User: The target is Immunity MXAN-0049 protein domain-containing protein, from Polyangiaceae bacterium.
Target sequence: MTAIYGTLNAKGYEIVTCESYDDIRQLADLGGTSRKGDWTPARVERTRPSRRGGNKPADLPQSSFAFIMRRPAVDALQDIIDTHGEVLPLATTDNVELFVFNPRFVIDAFDRERSTYEQIPGTSTLWIRKYVFIESAIRGIDIFRMPIPGAHSLFFSDRFVERVKAAKLKGTDFIKLWSSE
Starting binder sequence: MDEEKKVIDAMLAKVNELIEALKEVFSDGEGVEERIQRLVQRRLAKKSSDEEKVFVLARLVQGLMIFKNEGDFEEFDDEEDLEDWLDDYLDR

The two are predicted to dock like this:
């Protein structure tokens, strides 16, 4: 059985935001090619919700669209990171070490006949209501991006989610989007 | 290149996923979806450049994530309260 997950922020944990539009653009440009040779750390800060919401340190703090990790997450997931892409340093104002994941795999695994979606009028962007994936296209892959306007930034396998749970990494809720059964 | 479009697409995808999560906690889930989508359209229609649209969407996603993090859904009567909270957040 194969299952694919997206991500959302976990209640009680910090989230990360970019300082400027240029920082957003730099993170959005990731995917498919290595940037280690010419990377300048994008500037980010950890946003505190109101005093009612906790700002507990997150191993996997969520952002608008980037997959961000602290050192414990990088260390715990290094073998998957090394085979599925790379991590690149981010710049913070308070010396907290943060990294963004840059995926290697960009795969169109979107089953358009079985998925449910509608096109946003006047754009090529989709509101996707139900994901169905083409299992053969993603066999053996733990992290990938789809070149589908309106899709989640990254998709994750069961194996990845189990590794996150086993390492007790906090800050991200993994949401099952589809399973092969 | 459509760098701005990529950012806009990614943020709209996150908005959609946050909408789906929030629909599970409100009795009128389709009302939540309709109001947030209408808010998105209203705020984007006022912007003339893709850069301004990206900033609006970035703020919107941040607001929805904060709401998901801090929301005490027992204090909200309906989806209109969520929309009002988001409007206030976006004006900050």
């Amino acid at each position: 059985m194969t299952a694919i997950y997206g991500t959302l922020n976990a209640k009680g944990y910090e989230i990360v935001t970019c300082e400027s539009y240029d920082d957003i653009r730099q993170l959005a440009d990731l995917g498919g090619t290595s940037r280690k040779g010419d990377w300048t750390p994008a500037r980010v800060e950890r946003t505190r919700p109101s005093r009612r919401g906790g700002n507990k340190p997150a191993d996997l703090p969520q952002s608008s669209f980037a997959f961000i990790m602290r050192r414990p997450a990088v260390d715990a997931l290094q073998d998957i990171i090394d085979t599925h892409g790379e991590v690149l340093p981010l710049a913070t104002t308070d010396n907290v070490e943060l990294f963004v994941f840059n995926p290697r795999f960009v795969i169109d695994a979107f089953d358009r006949e079985r998925s449910t979606y509608e096109q946003i009028p006047g754009t090529s962007t989709l509101w996707i209501r139900k994901y169905v994936f083409i299992e053969s296209a993603i066999r053996g892959i733990d992290i990938f991006r789809m070149p589908i306007p309106g899709a989640h930034s990254l998709f994750f396998s069961d194996r990845f989610v189990e590794r996150v749970k086993a390492a007790k990494l906090k800050g991200t809720d993994f949401i099952k989007l589809w399973s092969s059964e | 290149m459509d760098e701005e479009k990529k950012v806009i697409d990614a943020m709209l995808a996150k908005v959609n996923e946050l909408i789906e999560a929030l629909k599970e906690v409100f009795s009128d889930g389709e009302g939540v979806e309709e109001r947030i989508q209408r808010l998105v359209q209203r705020r984007l229609a006022k912007k003339s450049s893709d850069e301004e649209k990206v900033f609006v969407l970035a703020r919107l996603v941040q607001g929805l994530m904060i709401f998901k993090n801090e929301g005490d859904f027992e204090e909200f009567d309906d989806e209109e309260d969520l929309e009002d909270w988001l409007d206030d957040y976006l004006d900050r």
Every structure and binding outcome discussed here is computed by a prediction model, not measured.

Claim: the D9E/A13D/K23E variant and the running best, for now the starting design, bind the target about equally. All three positions are on the binder's helix 1. D9 hydrogen-bonds to the target's T125 and rests on T125 and P149, A13 sits against G150 and A151, and K23 lies near R129, a like charge. True or false?

Reply: False; the variant is predicted to bind far worse. The model doesn't settle on a trustworthy pose, so the new contacts can't be read. A13D may contribute, since it puts a charge where a small nonpolar side chain met G150 and A151, but three substitutions came together and none can be singled out. The starting design remains the running best.

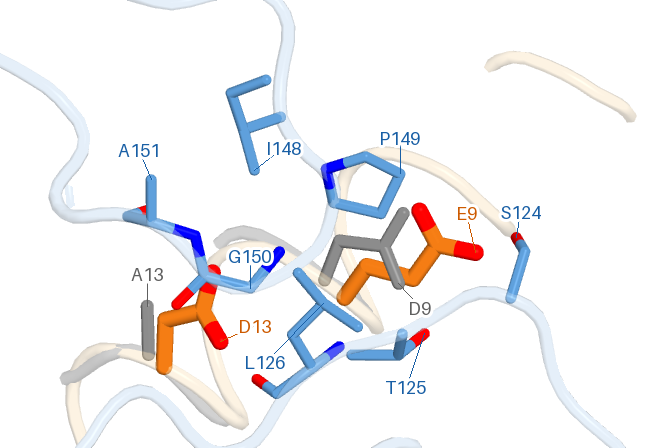
Close-up of D9E and A13D, the variant laid onto the earlier design's pose, with old side chains gray, new ones orange and target residues including T125, P149, G150 and A151 blue. These views use one predicted model apiece and draw its polar contacts as dashes; some don't hold up in repeat predictions, and the text doesn't count them.

User: If we introduced A13L/E70G/G71S, should we expect the binder to improve? A13 is the same helix 1 alanine. E70, near the end of helix 3, hydrogen-bonds to the target's S50 and rests on it. G71, in the loop that follows, makes only marginal contact with K11.

Reply: No, expect a decline, and a large one by prediction. L13 still touches G150 and A151, and S71 now sits against K11. G70, however, has no side chain to reach S50, and the binder's E75 loses its salt bridge with the target's R52. Those polar losses probably matter, though they can't be separated from the larger side chain at 13. None of these substitutions is kept.

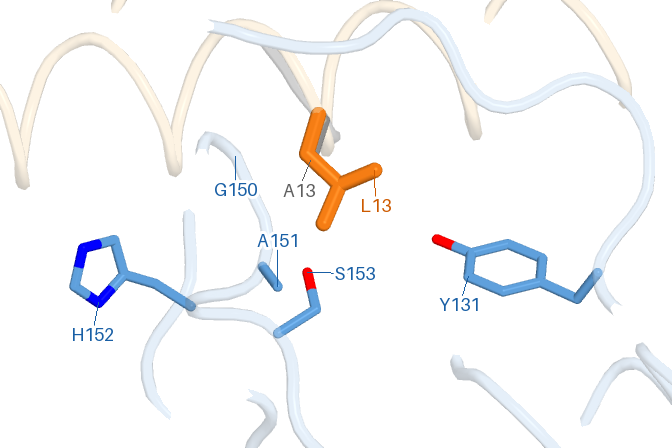
Close-up of A13L beside the target's Y131, G150, A151, H152 and S153.

User: Can you tell me whether E4T/E51L/M65Y improves or worsens binding to the target? E4 on helix 1 hydrogen-bonds to the target's Y21 and rests on it, and E51 on helix 3 touches Y21 too. M65, also on helix 3, uses its backbone to hydrogen-bond with N9, while its side chain covers N9 and I15.

Reply: It worsens it, according to the prediction. T4 keeps the hydrogen bond to Y21 but no longer rests on the ring, and L51 has no lasting contact. Y65 adds P49 to N9 and I15, but its backbone bond to N9 is gone. A weaker hold on Y21 is a likely factor, and a new salt bridge from the binder's K6 to the target's D29 doesn't make up for the losses. The running best is unchanged.

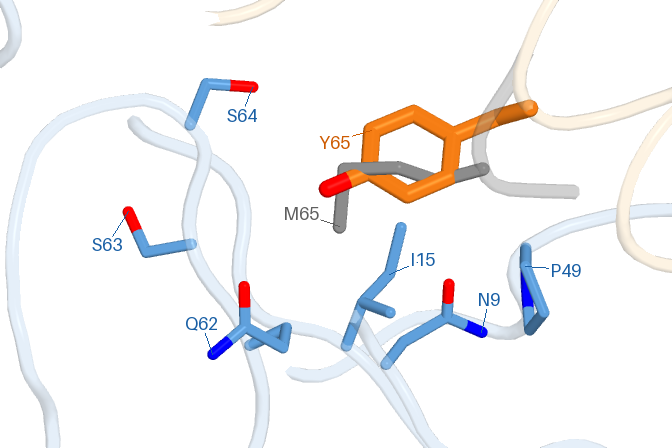
Close-up of M65Y beside the target's N9, I15, P49, Q62, S63 and S64.

User: Should A10I/N69S/E75D go into the affinity-maturation round? A10 on helix 1 touches the target's F65. N69 on helix 3 rests on K11 and P49, and its side chain hydrogen-bonds to the backbone of G12 and Y13. E75, in the loop after helix 3, forms a salt bridge with R52.

Reply: Yes; it is predicted to boost binding. I10 reaches A28 as well as F65, which fits a larger nonpolar side chain meeting nonpolar neighbors. S69 gives up K11 and P49 but keeps its bonds to the G12 and Y13 backbone, and adds one to N55 and a backbone-to-backbone bond with G12. D75 keeps the salt bridge with R52. The gain belongs to the set, and all three substitutions are carried forward in the new running best.

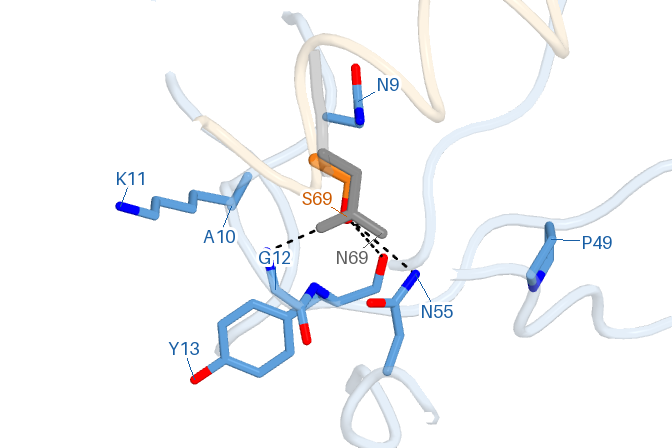
Close-up of N69S beside the target's K11, G12, Y13, P49 and N55.

User: Does M1I/K6R/L18T undermine what the running best already does well against the target? M1, at the start of the chain, barely meets P149. On helix 1, K6 now forms a salt bridge with the target's D29 while lying near R145, a like charge, and L18 rests on L8.

Reply: Yes, the prediction is that it undermines it. R6 hydrogen-bonds to the backbone of A28 and L30 and still touches D29, but the salt bridge is no longer seen. T18 scarcely reaches L8, I1 has no steady contact, and the binder's E20 loses its links to W127 and R129. Threonine is shorter and more polar than leucine, so it probably suits L8 less well. The running best stays as it was.

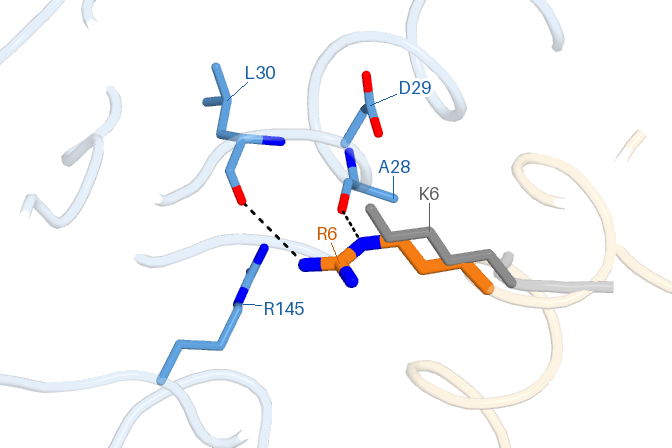
Close-up of K6R beside the target's A28, D29, L30 and R145.

User: Claim: the E17L/I19F/E51I variant and the running best bind the target about equally. On helix 1, E17 hydrogen-bonds to the target's H152 and rests on it, and I19 sits against W127. On helix 3, E51 touches Y21. True or false?

Reply: True, about equally, as far as the model can tell. L17 trades the hydrogen bond for contact with G6, L8, H152 and I175, F19 stays on W127, and I51 stays on Y21. Meanwhile the binder's E20 loses its hydrogen bond to W127 and its salt bridge with R129. The added nonpolar contact may offset those polar losses. With no predicted gain, the set is not carried forward.

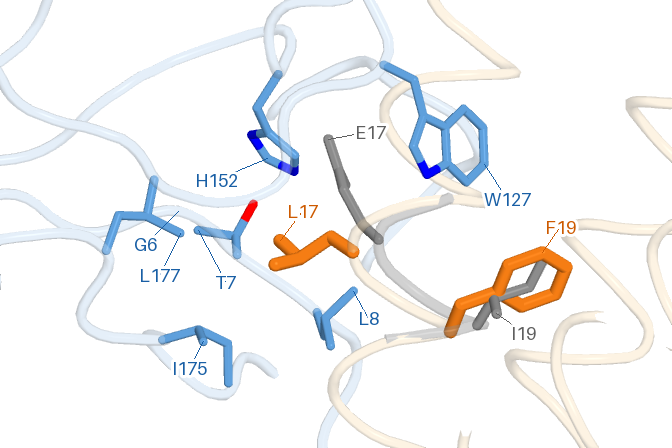
Close-up of E17L and I19F beside the target's G6, L8, W127, H152 and I175.

User: If we introduced A13P/D72L/F76A, should we expect the binder to improve? A13 on helix 1 now touches only G150. In the loop after helix 3, D72 forms a salt bridge with the target's R52 and rests on it, and F76 just grazes R51.

Reply: No, expect a decline, by prediction. P13 touches G150, A151 and H152, so contact there actually grows. L72 still lies against R52 but can't form a salt bridge, and A76 loses touch with R51. The missing negative charge beside R52 is a reasonable explanation, although the proline could also be at fault. The running best holds.

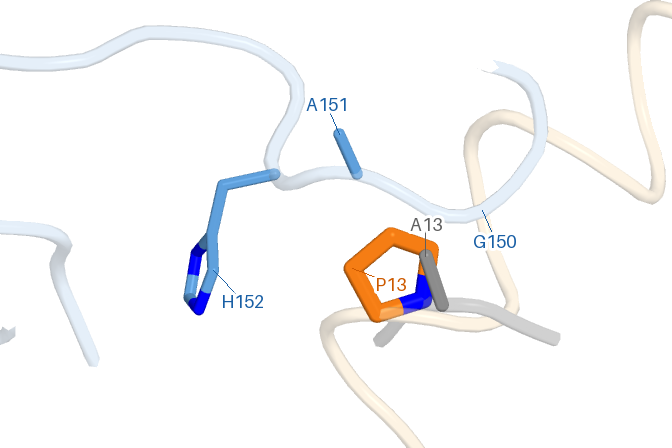
Close-up of A13P beside the target's G150, A151 and H152.

User: Can you tell me whether E17Q/V61A/M65E improves or worsens binding to the target? E17 hydrogen-bonds to the target's H152 and rests on it. On helix 3, V61 sits against S64, and M65 covers N9, I15 and S63 while its backbone bonds to N9.

Reply: Neither; it looks neutral in the prediction. Q17 keeps both contacts with H152. A61 hardly reaches S64, and E65 lets go of S63 but keeps N9, I15 and the backbone bond. With most contacts preserved, a flat result is unsurprising. The set is left out.

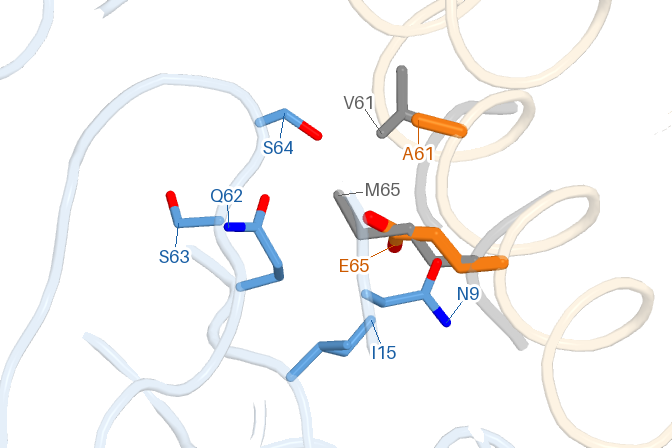
Close-up of M65E and V61A beside the target's N9, I15, Q62, S63 and S64.

User: Should D9E/N16A/E17Q go into the affinity-maturation round? All three are on helix 1. D9 hydrogen-bonds to the target's T125 and rests on T125 and P149, N16 sits against W127, and E17 bonds to H152.

Reply: Yes; binding is predicted to improve. E9 switches its hydrogen bond to S124 and stays on P149. A16 still touches W127, now without a polar group facing that ring. Q17 keeps H152 and adds a hydrogen bond to the backbone of G150. That extra bond may help, but E17Q was also part of a neutral set, so the credit stays shared. All three join the earlier substitutions in the new running best.

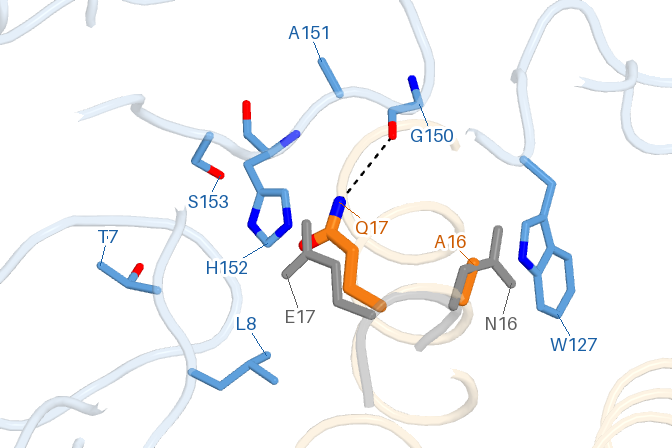
Close-up of E17Q and N16A beside the target's L8, W127, G150 and H152.

User: Does M1K/F55L/F73Y undermine what the running best already does well against the target? F55 on helix 3 rests on the target's Y21. M1 at the start of the chain and F73 in the loop after helix 3 have no steady contact.

Reply: No, it is predicted to keep pace. L55 remains on Y21, and K1 and Y73 still touch nothing steadily. Elsewhere, the binder's K14 gains a hydrogen bond to the backbone of T7 while Q17 loses the one to G150. Leucine is still nonpolar, which may be enough beside Y21. The running best is retained.

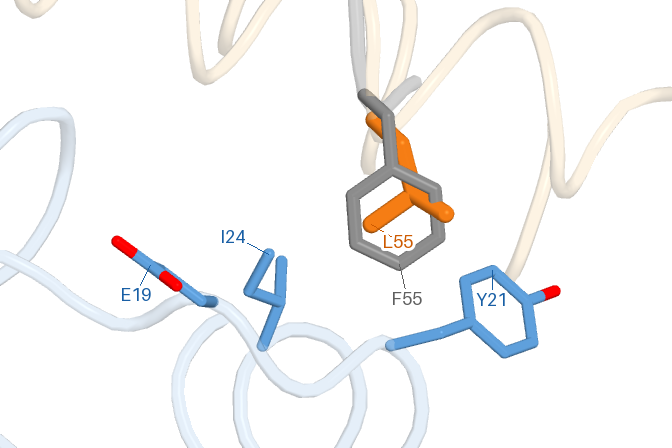
Close-up of F55L beside the target's E19, Y21 and I24.

User: Claim: the A13Y/Q17M/F55Y variant and the running best bind the target about equally. A13 rests on the target's G150, Q17 hydrogen-bonds to H152 and to the backbone of G150, and F55 sits against Y21. True or false?

Reply: False; the variant is predicted to bind far worse. Y13 leaves G150 for Y131, S153 and F155. M17 touches G6, L8 and I175 but loses both hydrogen bonds. Y55 stays on Y21 and even gains a bond to its backbone. Tyrosine is much bulkier than alanine, so crowding at 13 is a plausible cause, alongside the lost polar contacts at 17. Nothing is carried forward.

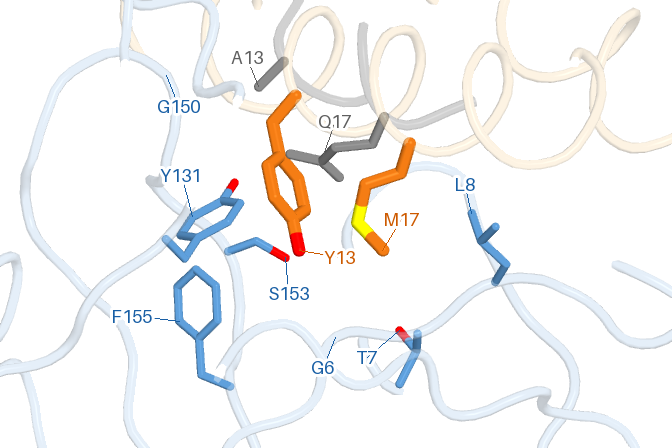
Close-up of Q17M and A13Y beside the target's L8, Y131, G150, S153 and F155.

User: If we introduced A16L/V61T/S69T, should we expect the binder to improve? A16 on helix 1 touches the target's W127, and V61 on helix 3 touches S64. S69, also on helix 3, bonds to N55, to the backbone of Y13 and, through its own backbone, to G12.

Reply: No, the model expects a decline. L16 reaches I120 as well as W127, and T61 stays on S64. T69 bonds to the backbone of A10, G12 and Y13 but loses N55, and the binder's E4 loses its hydrogen bond to Y21. These contacts don't clearly explain the result, since gains and losses are mixed. The running best stands.

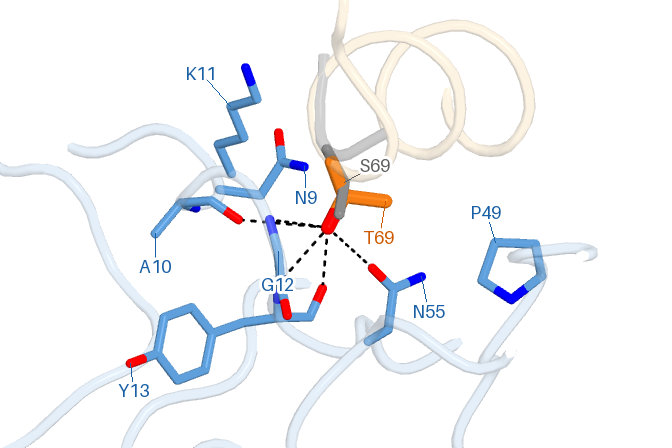
Close-up of S69T beside the target's A10, G12, Y13 and N55.

User: Can you tell me whether E9Q/A13L/A16E improves or worsens binding to the target? All three are on helix 1: E9 hydrogen-bonds to the target's S124 and rests on P149, A13 touches G150, and A16 touches W127.

Reply: It worsens it, by a large predicted margin. Q9 keeps P149 but loses S124. L13 turns to Y131 and S153 instead of G150. E16 stays on W127 and gains I128, including a hydrogen bond to its backbone, yet the binder's Q17 loses its bond to G150. Leucine's extra size at 13 is one likely contributor among three. The set is dropped.

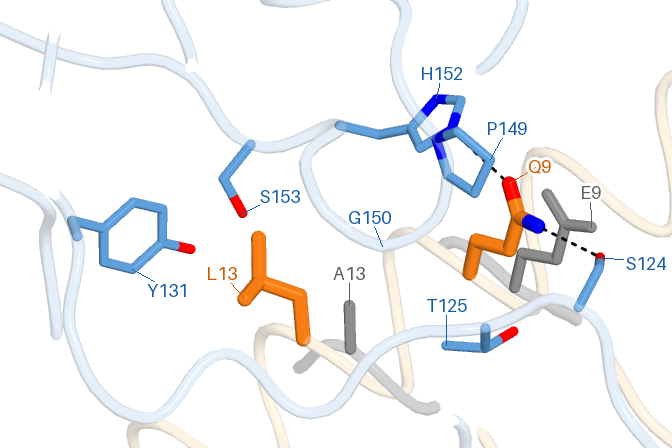
Close-up of E9Q and A13L beside the target's S124, Y131, P149, G150 and S153.

User: Should A13Q/A21F/M65N go into the affinity-maturation round? On helix 1, A13 touches the target's G150 and A21 only brushes L8. On helix 3, M65 covers N9, I15, Q62 and S63, with its backbone bonded to N9.

Reply: No; it is predicted to undermine binding badly. The model again has no pose it trusts, so there are no new contacts to interpret. Two alanines on the binding helix become much larger residues, which could disturb the fit, but M65N can't be excluded. The running best is kept.

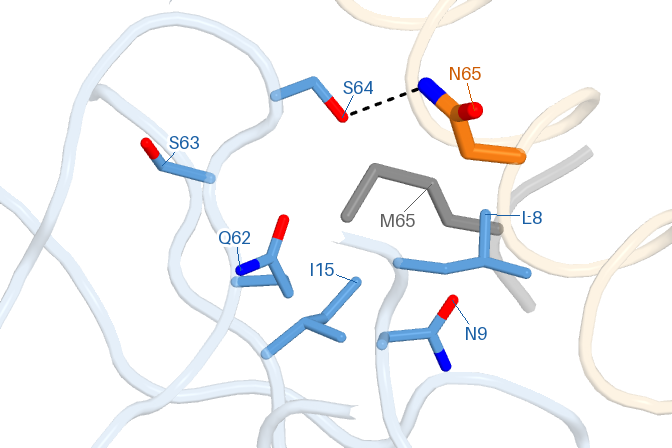
Close-up of M65N beside the target's L8, N9, I15, Q62 and S63.

User: Does I10V/K68I/D75W undermine what the running best already does well against the target? I10 on helix 1 rests on the target's A28. K68 on helix 3 forms a salt bridge with D173, hydrogen-bonds to the backbone of N9 and touches L8 and N9. D75, in the loop, forms a salt bridge with R52.

Reply: Yes, it is predicted to undermine it. V10 meets F65 instead of A28. I68 still covers L8 and N9 but loses its hydrogen bond and salt bridge, and W75 lies on R51 and R52 without pairing with their charge. Losing two salt bridges at once is the likeliest reason. The running best is unchanged.

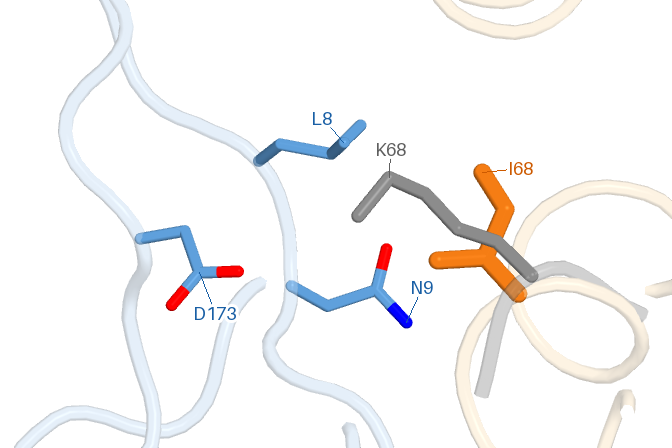
Close-up of K68I beside the target's L8, N9 and D173.

User: Which design is the overall best, and what does this target want from a binder?

Reply: The overall best is the starting design with D9E, A10I, N16A, E17Q, N69S and E75D. It is predicted to bind far better than the start.
Final binder sequence: MDEEKKVIEIMLAKVAQLIEALKEVFSDGEGVEERIQRLVQRRLAKKSSDEEKVFVLARLVQGLMIFKSEGDFEDFDDEEDLEDWLDDYLDR

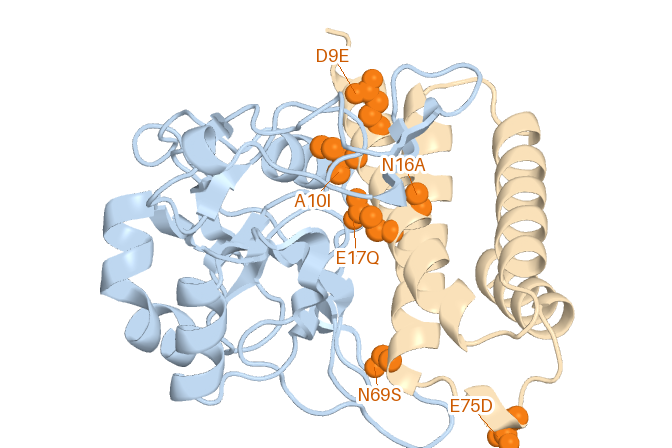
The whole final complex, target pale blue and binder pale orange, with side chains that differ from the start shown as orange spheres.

On helix 1, the predictions favor a small residue at 13, against the target's G150. Every set that changed it declined, whether the newcomer was charged, polar, bulky or proline, though it never changed alone. Alanine also looks best at 16, beside W127, since sets with leucine or glutamate there declined. Isoleucine suits 10, near A28 and F65, and leucine suits 18, on L8. Glutamine at 17 serves H152 and G150, but leucine there was part of a neutral set, so that position seems more forgiving.

Helix 3 and its loop call for charge and hydrogen bonding: lysine at 68 for D173 and N9, serine at 69 for G12, Y13 and N55, and acids at 72 and 75 for R52. Avoid nonpolar replacements at 68, 72 and 75. Around Y21, keep E4; positions 51 and 55 seem to tolerate some nonpolar swaps. Positions 61 and 65 accept certain changes, but not reliably. Because substitutions always came in threes, these are predicted preferences to test one at a time, not settled rules.